# Editing a minibinder against a DUF1273 family protein

The target is a DUF1273 family protein from Streptomycetaceae.

Target sequence: MRVGITGHRSLSEKTEDMVKEAIRGVVGRQPADELVGVSCIAEGPDAWFAQAVLEHGGRLEVVVPALKYRETLPQRHRPIYDELIGRASEVHQTGLSDADPHAYMVGSEVLVGLADQLIAVWDGGPAHGYGGTADVVTYALRTGIPVRVVWPQGASRD

Starting binder sequence: MSRKEAKRKARNEVFRKLKENPDVSDEELFEIQMEVFEEYGIYVDPELLSNPPMLKKLREMAKDYDDYEDLDR

Predicted structure:
Amino acid sequence: MRVGITGHRSLSEKTEDMVKEAIRGVVGRQPADELVGVSCIAEGPDAWFAQAVLEHGGRLEVVVPALKYRETLPQRHRPIYDELIGRASEVHQTGLSDADPHAYMVGSEVLVGLADQLIAVWDGGPAHGYGGTADVVTYALRTGIPVRVVWPQGASRD
Amino acid sequence: MSRKEAKRKARNEVFRKLKENPDVSDEELFEIQMEVFEEYGIYVDPELLSNPPMLKKLREMAKDYDDYEDLDR
Repeated sequence: MRVGITGHRSLSEKTEDMVKEAIRGVVGRQPADELVGVSCIAEGPDAWFAQAVLEHGGRLEVVVPALKYRETLPQRHRPIYDELIGRASEVHQTGLSDADPHAYMVGSEVLVGLADQLIAVWDGGPAHGYGGTADVVTYALRTGIPVRVVWPQGASRD
Repeated sequence: MSRKEAKRKARNEVFRKLKENPDVSDEELFEIQMEVFEEYGIYVDPELLSNPPMLKKLREMAKDYDDYEDLDR
């Protein structure tokens, strides 16, 4: 099973813990030897998912949405990004130079194209900007990829 | 037909059926999806096809569905 991840990055601290646990639960349902997780390894759900896949014994594949992507990540996240991408079985480049909303959406489209199922950490609401979680969910549904929504009861965006 | 194209065409058929009969129940929409995906040889976990927020999203997308999109994608 090839599983992709998307989701809201800015979550309340309480929501963060609930989402991490829910992600581990969903990942744990898959036979480890058949599991391939696909992530761009942004801060938040992307990274938590990548960690859960590796902890479960699955394979990680990374999508790099732009050449300058790493430089746009928070400095505290860069060591985590480097560790996770270093453990990836494959790395997929879009080849775009600048990390902007267009590049993020192209990266998400590549990710969905590599997946049999998408996990969306998503409140069900509209995107706050182009390439947000709702846009990725819409793209997945248009291409026939099933979506599993992870939004624990009582969760909120900042 | 590639697997990617088969999945897209199956989803488009769901949209066409929903556009033709938009008042189907959530249970009926679940059954439509199961039947269409089976016709295209696509397995999907039934749990993912019955989620109420996703069914609402599908109904919204079906309203804007254009039958000619299938030929251009």

Every structure and every effect on binding described here comes from computation, not from experiment.

## Trial 1: L48K

The starting design is the first reference. In its third helix, Leu48 rests against the target's Gln117, Pro146 and Arg148. With L48K, the binder is predicted to bind far more weakly. No reliable pose emerges, possibly because lysine brings a positive charge next to Arg148 and covers the proline less well.

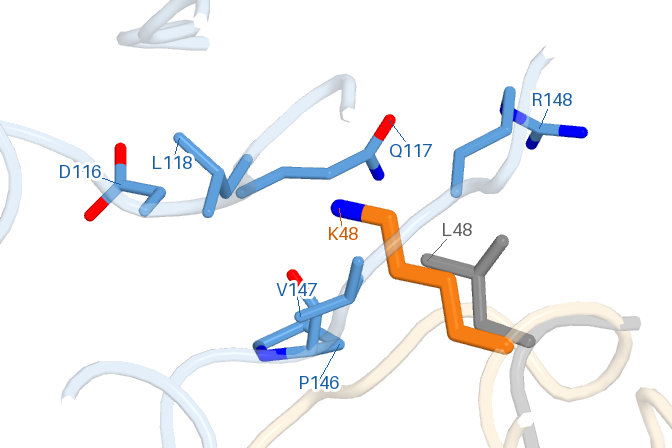
L48K laid onto the earlier pose near Gln117, Pro146 and Arg148, with the old side chain gray, the new one orange and target residues blue. These views use one predicted model apiece and draw its polar contacts as dashes; only those that persist from model to model count as bonds in the text.

## Trial 2: R8E

R8E reverses the charge of a first-helix residue that touches the target's Thr143. The variant ranks worse. Glutamate still touches Thr143, so the contacts do not explain the decline.

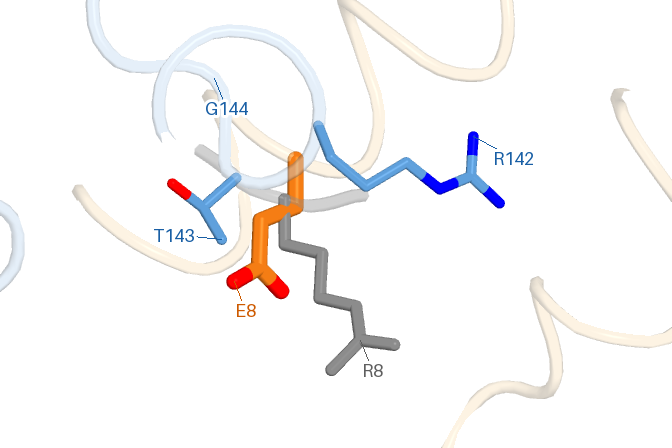
R8E beside target residues Arg142, Thr143 and Gly144.

## Trial 3: P53K

Pro53, in the binder's fourth helix, has no lasting contact with the target. P53K makes predicted binding much stronger and becomes the reference. The lysine reaches the target's Asp123, Gly124 and Trp151. Its long hydrocarbon stem probably suits the tryptophan, while its charge complements the nearby aspartate.

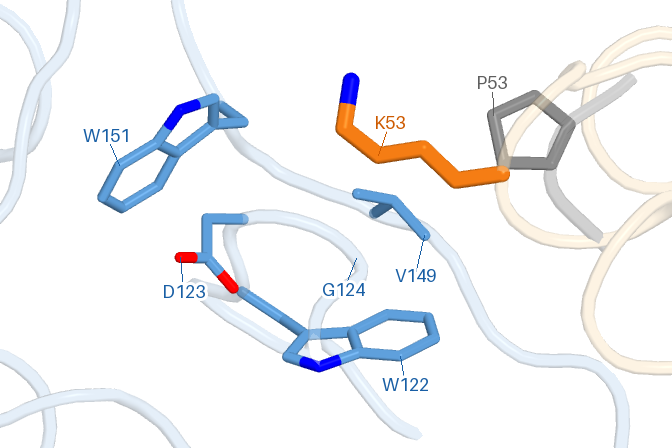
P53K with target residues Asp123, Gly124 and Trp151.

## Trial 4: K7Y and E47D

The binder's Lys7 touches target Gly144, and its Glu47 forms salt bridges with target Arg29 and Arg148. Together, K7Y and E47D give a poorer predicted binder. Tyrosine spreads over Gly144, Ile145 and Pro146, but the shorter aspartate only grazes Arg148. The binder's Arg11 also loses its backbone hydrogen bond to target Leu141. The missing salt bridges are a plausible cost, though either edit could be responsible.

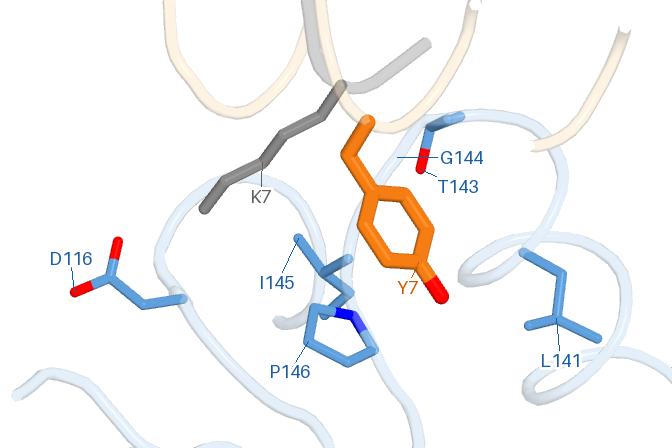
K7Y with target residues Gly144, Ile145 and Pro146.

## Trial 5: L48Q

L48Q puts a neutral, polar side chain where the binder's leucine meets target Gln117, Pro146 and Arg148. Predicted binding is weaker. Glutamine hydrogen-bonds to Gln117 and stays against Arg148, but leaves Pro146. Taken with L48K, this suggests that nonpolar cover for the proline is worth more than an added hydrogen bond.

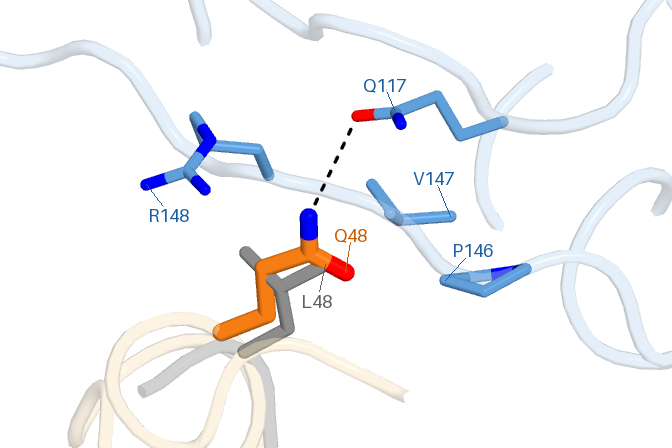
L48Q among target residues Gln117, Pro146 and Arg148.

## Trial 6: K4S

In the reference, the binder's Lys4 hydrogen-bonds to the backbone of target Gly113. K4S shortens this side chain, and the design ranks worse. Serine merely brushes target Thr143 and is probably too short to replace the bond. The binder's Arg11 also loses its bond to target Leu141, and Leu48 comes off target Pro146.

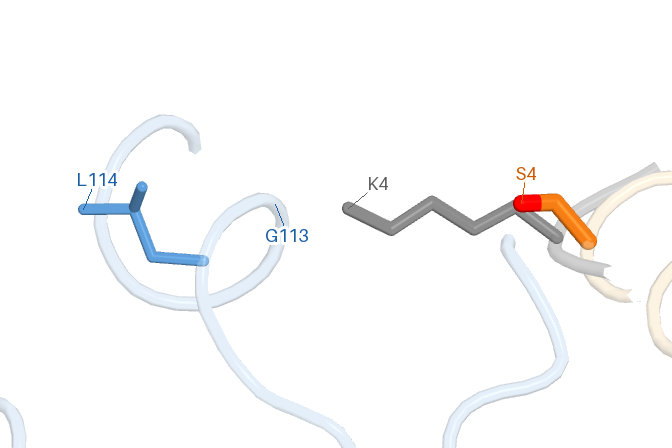
K4S near target residues Gly113 and Leu114.

## Trial 7: K7F

K7F places an aromatic ring where the binder's lysine touches target Gly144. This variant is predicted to bind more weakly. Like tyrosine, phenylalanine covers Gly144, Ile145 and Pro146, but the binder's Arg11, Val44 and Lys57 lose contact with target Gly144, Pro146 and Leu141, respectively. The ring may gain its surface by displacing other parts of the binder.

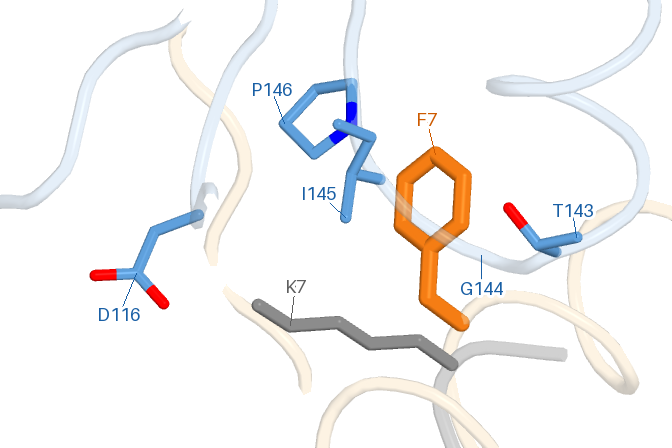
K7F with target residues Gly144, Ile145 and Pro146.

## Trial 8: M54E

Met54, in the binder's fourth helix, lies on a nonpolar patch formed by target Val137, Leu141, Val147 and Val149. M54E ranks far worse, and the binder cannot be placed with confidence. Burying a negative charge here is probably costly, since these side chains cannot replace the water it would give up.

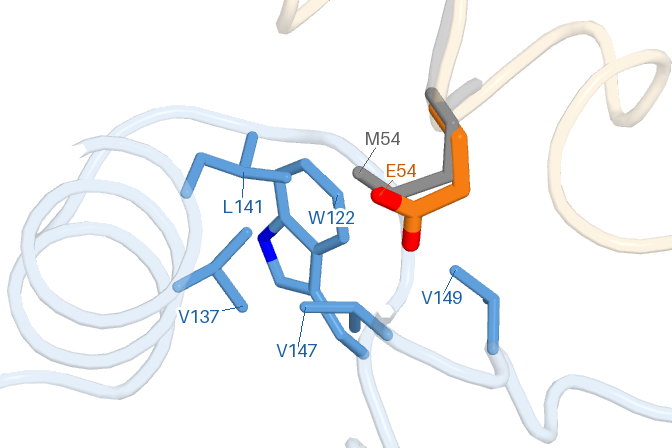
M54E laid onto the earlier pose beside target Val137, Leu141, Val147 and Val149.

## Trial 9: M61Q

Further along that helix, Met61 contacts the target's Thr138, Leu141 and Arg142. M61Q yields a much poorer predicted binder. Glutamine keeps only Thr138, and the binder's Arg11 loses its bond to the Leu141 backbone. Methionine's nonpolar end seems better suited to leucine and the stem of arginine.

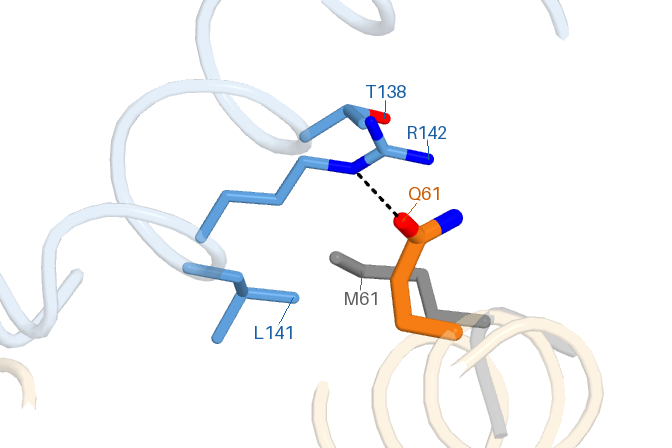
M61Q with target residues Thr138, Leu141 and Arg142.

## Trial 10: V44I and E47I

V44I enlarges a binder loop residue resting on target Pro146, while E47I removes the charge paired with target Arg29 and Arg148. Predicted binding is far weaker, with no dependable pose. Isoleucine cannot form the salt bridges, a likely penalty, but crowding at position 44 could also contribute.

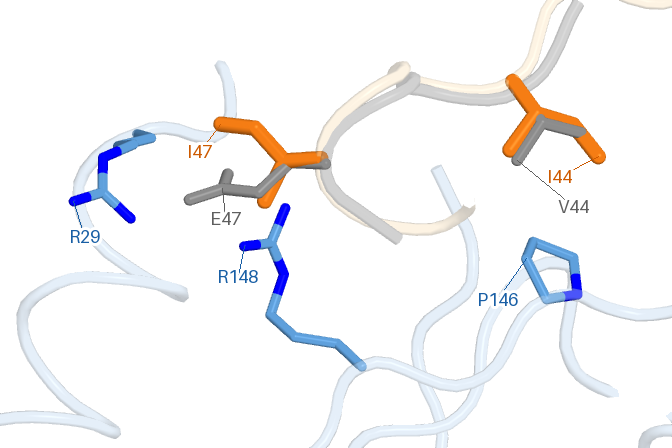
V44I and E47I near target residues Arg29, Pro146 and Arg148.

## Trial 11: K53E

K53E reverses the charge of the binder lysine lying against target Asp123, Gly124 and Trp151. The result ranks much worse. Glutamate hardly reaches Gly124, and the binder's Asn51 loses contact with target Val149. Repulsion from Asp123 would fit both this result and lysine's advantage over proline.

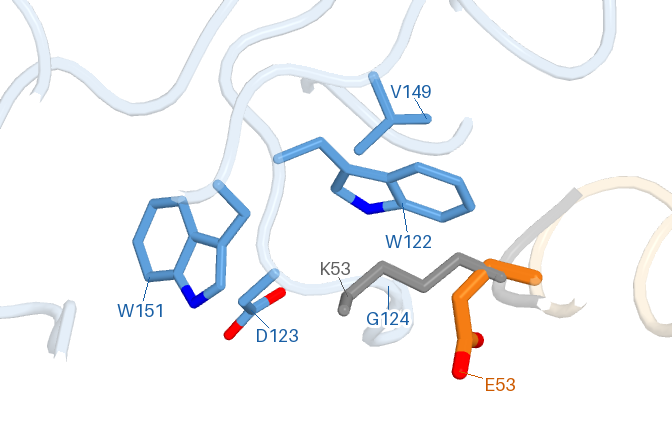
K53E near target residues Asp123, Gly124 and Trp151.

## Trial 12: M54Q and K63A

The binder's Met54 covers target Val137, Leu141, Val147 and Val149, whereas its Lys63 makes no persistent contact. Combining M54Q and K63A gives a better predicted binder, which becomes the reference. Glutamine retains only Leu141, alanine stays off the target, and the binder's Lys57 loses its hydrogen bond to target Thr138. These contacts do not account for the gain, and neither edit can be credited alone. Still, the patch appears to tolerate a neutral amide much better than glutamate's charge.

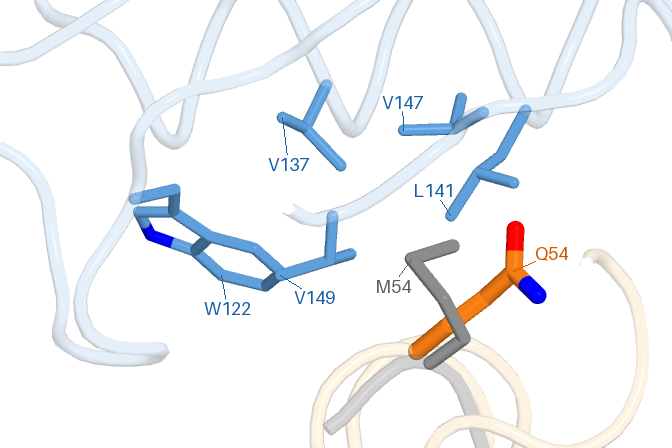
M54Q with target residues Val137, Leu141, Val147 and Val149.

## Trial 13: F30A and K57M

Phe30, in the binder's second helix, has no regular target contact, and its Lys57 now lies against target Trp122 and Leu141. With F30A and K57M, the design is predicted to bind much more weakly. No trustworthy pose is found, and this trial cannot separate the loss of the ring from the loss of the charge.

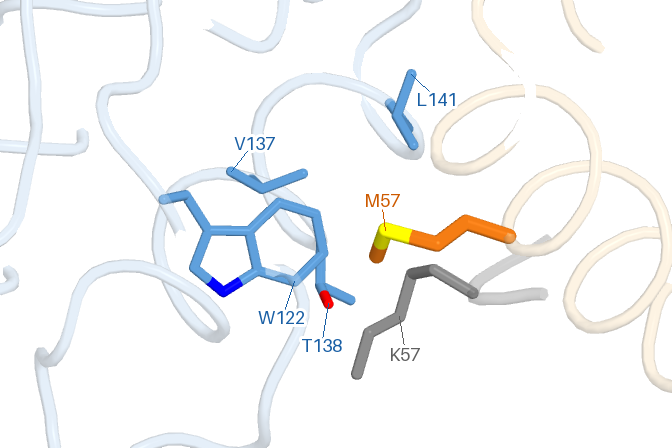
K57M near target residues Trp122, Val137, Thr138 and Leu141.

## Trial 14: K57M

Here K57M alone replaces the binder lysine touching target Trp122 and Leu141. It ranks far worse, so this edit could account for the previous result. Methionine keeps both contacts and adds target Val137, while the binder's Lys53 loses target Asp123 and Arg8 loses a backbone hydrogen bond with target Thr143. Lysine's charge may be useful near the tryptophan ring and Asp123, although the contacts do not establish this.

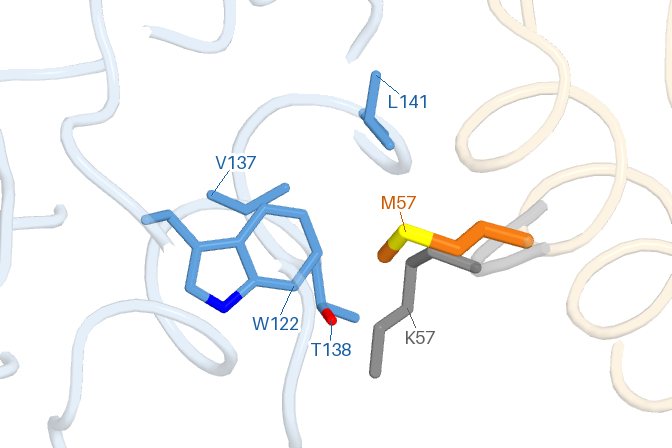
K57M with target residues Trp122, Val137 and Leu141.

## Trial 15: M34Q and K57M

M34Q alters a second-helix residue with no stable target contact, while K57M again replaces the lysine beside target Trp122 and Leu141. The pair is a far poorer predicted binder. Gln34 stays clear of the target, and Met57 adds target Ala134, Val137 and Thr138. The binder's Lys4 loses its bond to target Gly113. Wider nonpolar contact again appears not to make up for removing Lys57.

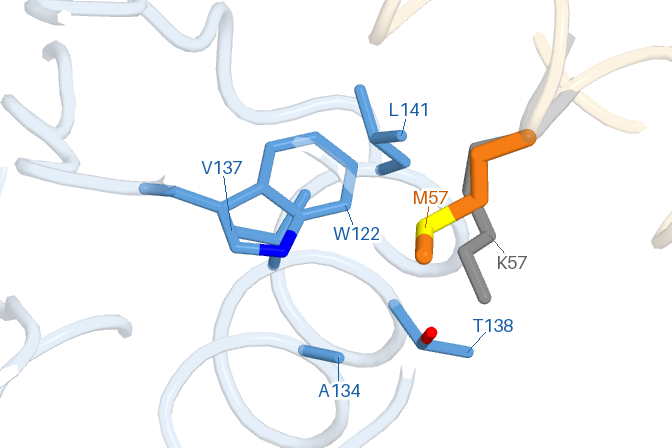
K57M among target residues Trp122, Ala134, Val137, Thr138 and Leu141.

## Trial 16: Q54N

Q54N shortens the binder side chain touching target Leu141 by one carbon while keeping its amide. Predicted binding becomes much weaker, and the pose is uncertain. Methionine, glutamine and glutamate are all longer than asparagine, and only the uncharged ones are tolerated, so the site seems to need both reach and neutrality.

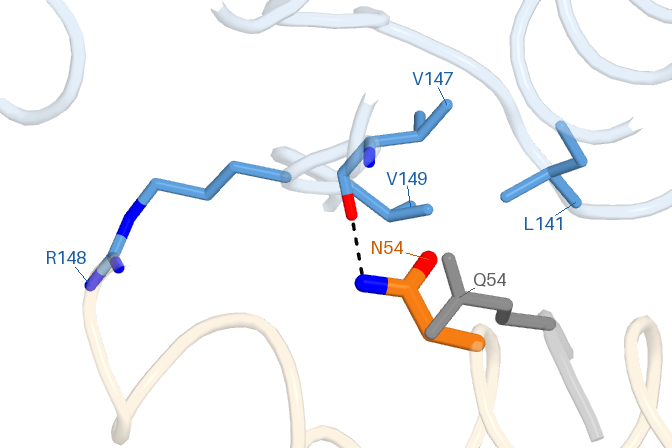
Q54N near target residues Leu141, Val147 and Val149.

## Trial 17: K7M and V44I

The binder's Lys7 and Val44 touch target Gly144 and Pro146, respectively. With K7M and V44I, the design ranks far worse. Methionine adds target Ile145 and isoleucine stays on Pro146. The binder's Gln54 and Lys57 gain hydrogen bonds to target Val147 and Thr138, but its Asp45 loses a salt bridge with target Arg148. That loss may contribute, though the contacts do not settle which edit matters.

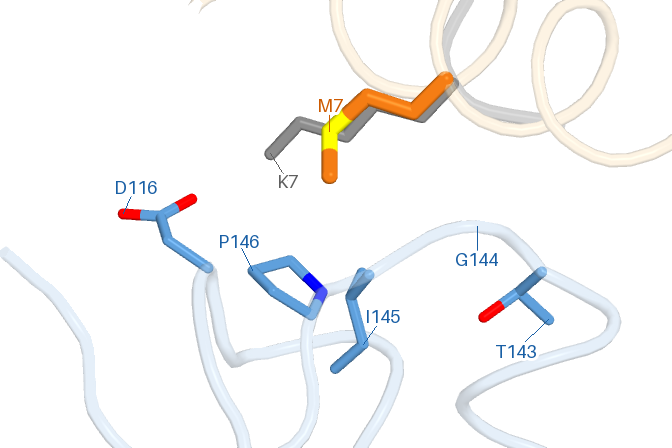
K7M with target residues Gly144 and Ile145.

## Trial 18: F30A

F30A on its own removes a binder ring that has no sustained contact with the target. The variant is predicted to bind more tightly and becomes the reference. Alanine also stays away from the target, but the binder's Phe37 now meets target Gly144. Meanwhile, the binder's Arg11 leaves Gly144, Arg8 loses its backbone bond with target Thr143, and Asp45 loses its salt bridge with target Arg148, so that bridge seems dispensable. The benefit is probably indirect, perhaps through a shift in how the binder's helices sit together.

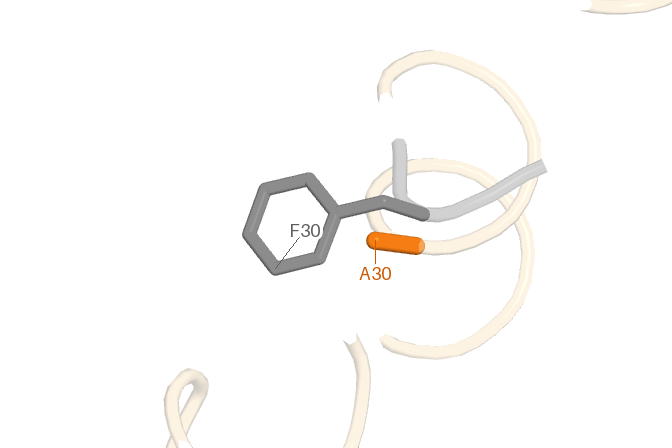
F30A, with no target residue close enough to be drawn.

## Trial 19: N12D and F15W

In the binder's first helix, Asn12 hydrogen-bonds to target Arg142 and Phe15 rests against it. N12D with F15W makes predicted binding far weaker, leaving no convincing pose. Aspartate and tryptophan can both pair well with arginine in principle. The larger ring may not fit, or the new charge may be poorly placed, and the trial cannot distinguish these possibilities.

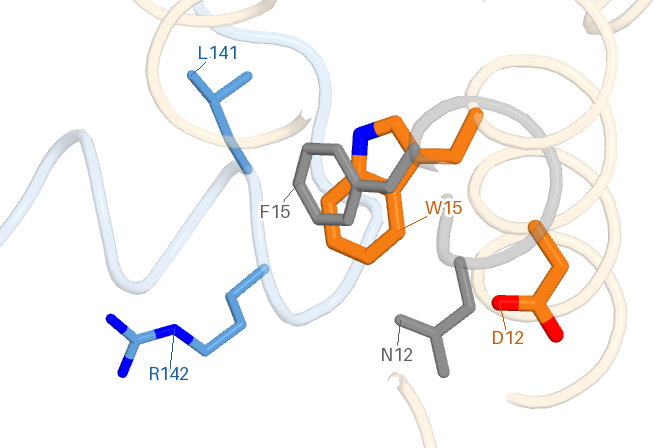
N12D and F15W near target residues Leu141 and Arg142.

## The best design

The design from trial 18 is the best overall, carrying F30A, P53K, M54Q and K63A. It ranks far better than the start, and its interface is predicted with confidence.

Final sequence: MSRKEAKRKARNEVFRKLKENPDVSDEELAEIQMEVFEEYGIYVDPELLSNPKQLKKLREMAADYDDYEDLDR

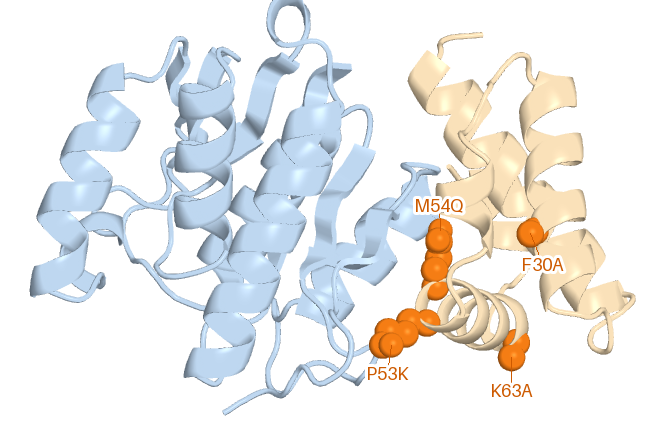
The final complex, with the target pale blue, the binder pale orange and side chains that differ from the start as orange spheres.

## What this target wants from a binder

The predictions favor a binder that surrounds the target's Leu141 and Arg142 and extends along Gly144 to Val149. Nonpolar side chains suit binder position 48, with leucine on target Pro146, and position 61, with methionine on target Thr138, Leu141 and Arg142. Position 54 appears to need a long, uncharged side chain such as glutamine or methionine.

Around these contacts, the predictions favor lysine at binder position 53 beside target Asp123 and Trp151, at 57 beside Trp122, and at 4 for reaching the Gly113 backbone. Lys7 and Arg8 also fare better than their replacements. Glu47 seems worth keeping opposite target Arg29 and Arg148, although it is only edited alongside other positions. In the final model, the binder's Arg11, Asn12, Phe15, Tyr65 and Glu69 all engage target Arg142, but their individual contributions are untested. Away from the interface, alanine is preferred to phenylalanine at binder position 30.

The predictions argue against negative charge at binder positions 8, 53 and 54, polar replacements at 48 and 61, and shortening the side chain at 4 or 54. They also discourage trading Lys7 or Lys57 for a more hydrophobic residue, since those variants rank worse even where the new side chain touches more of the target.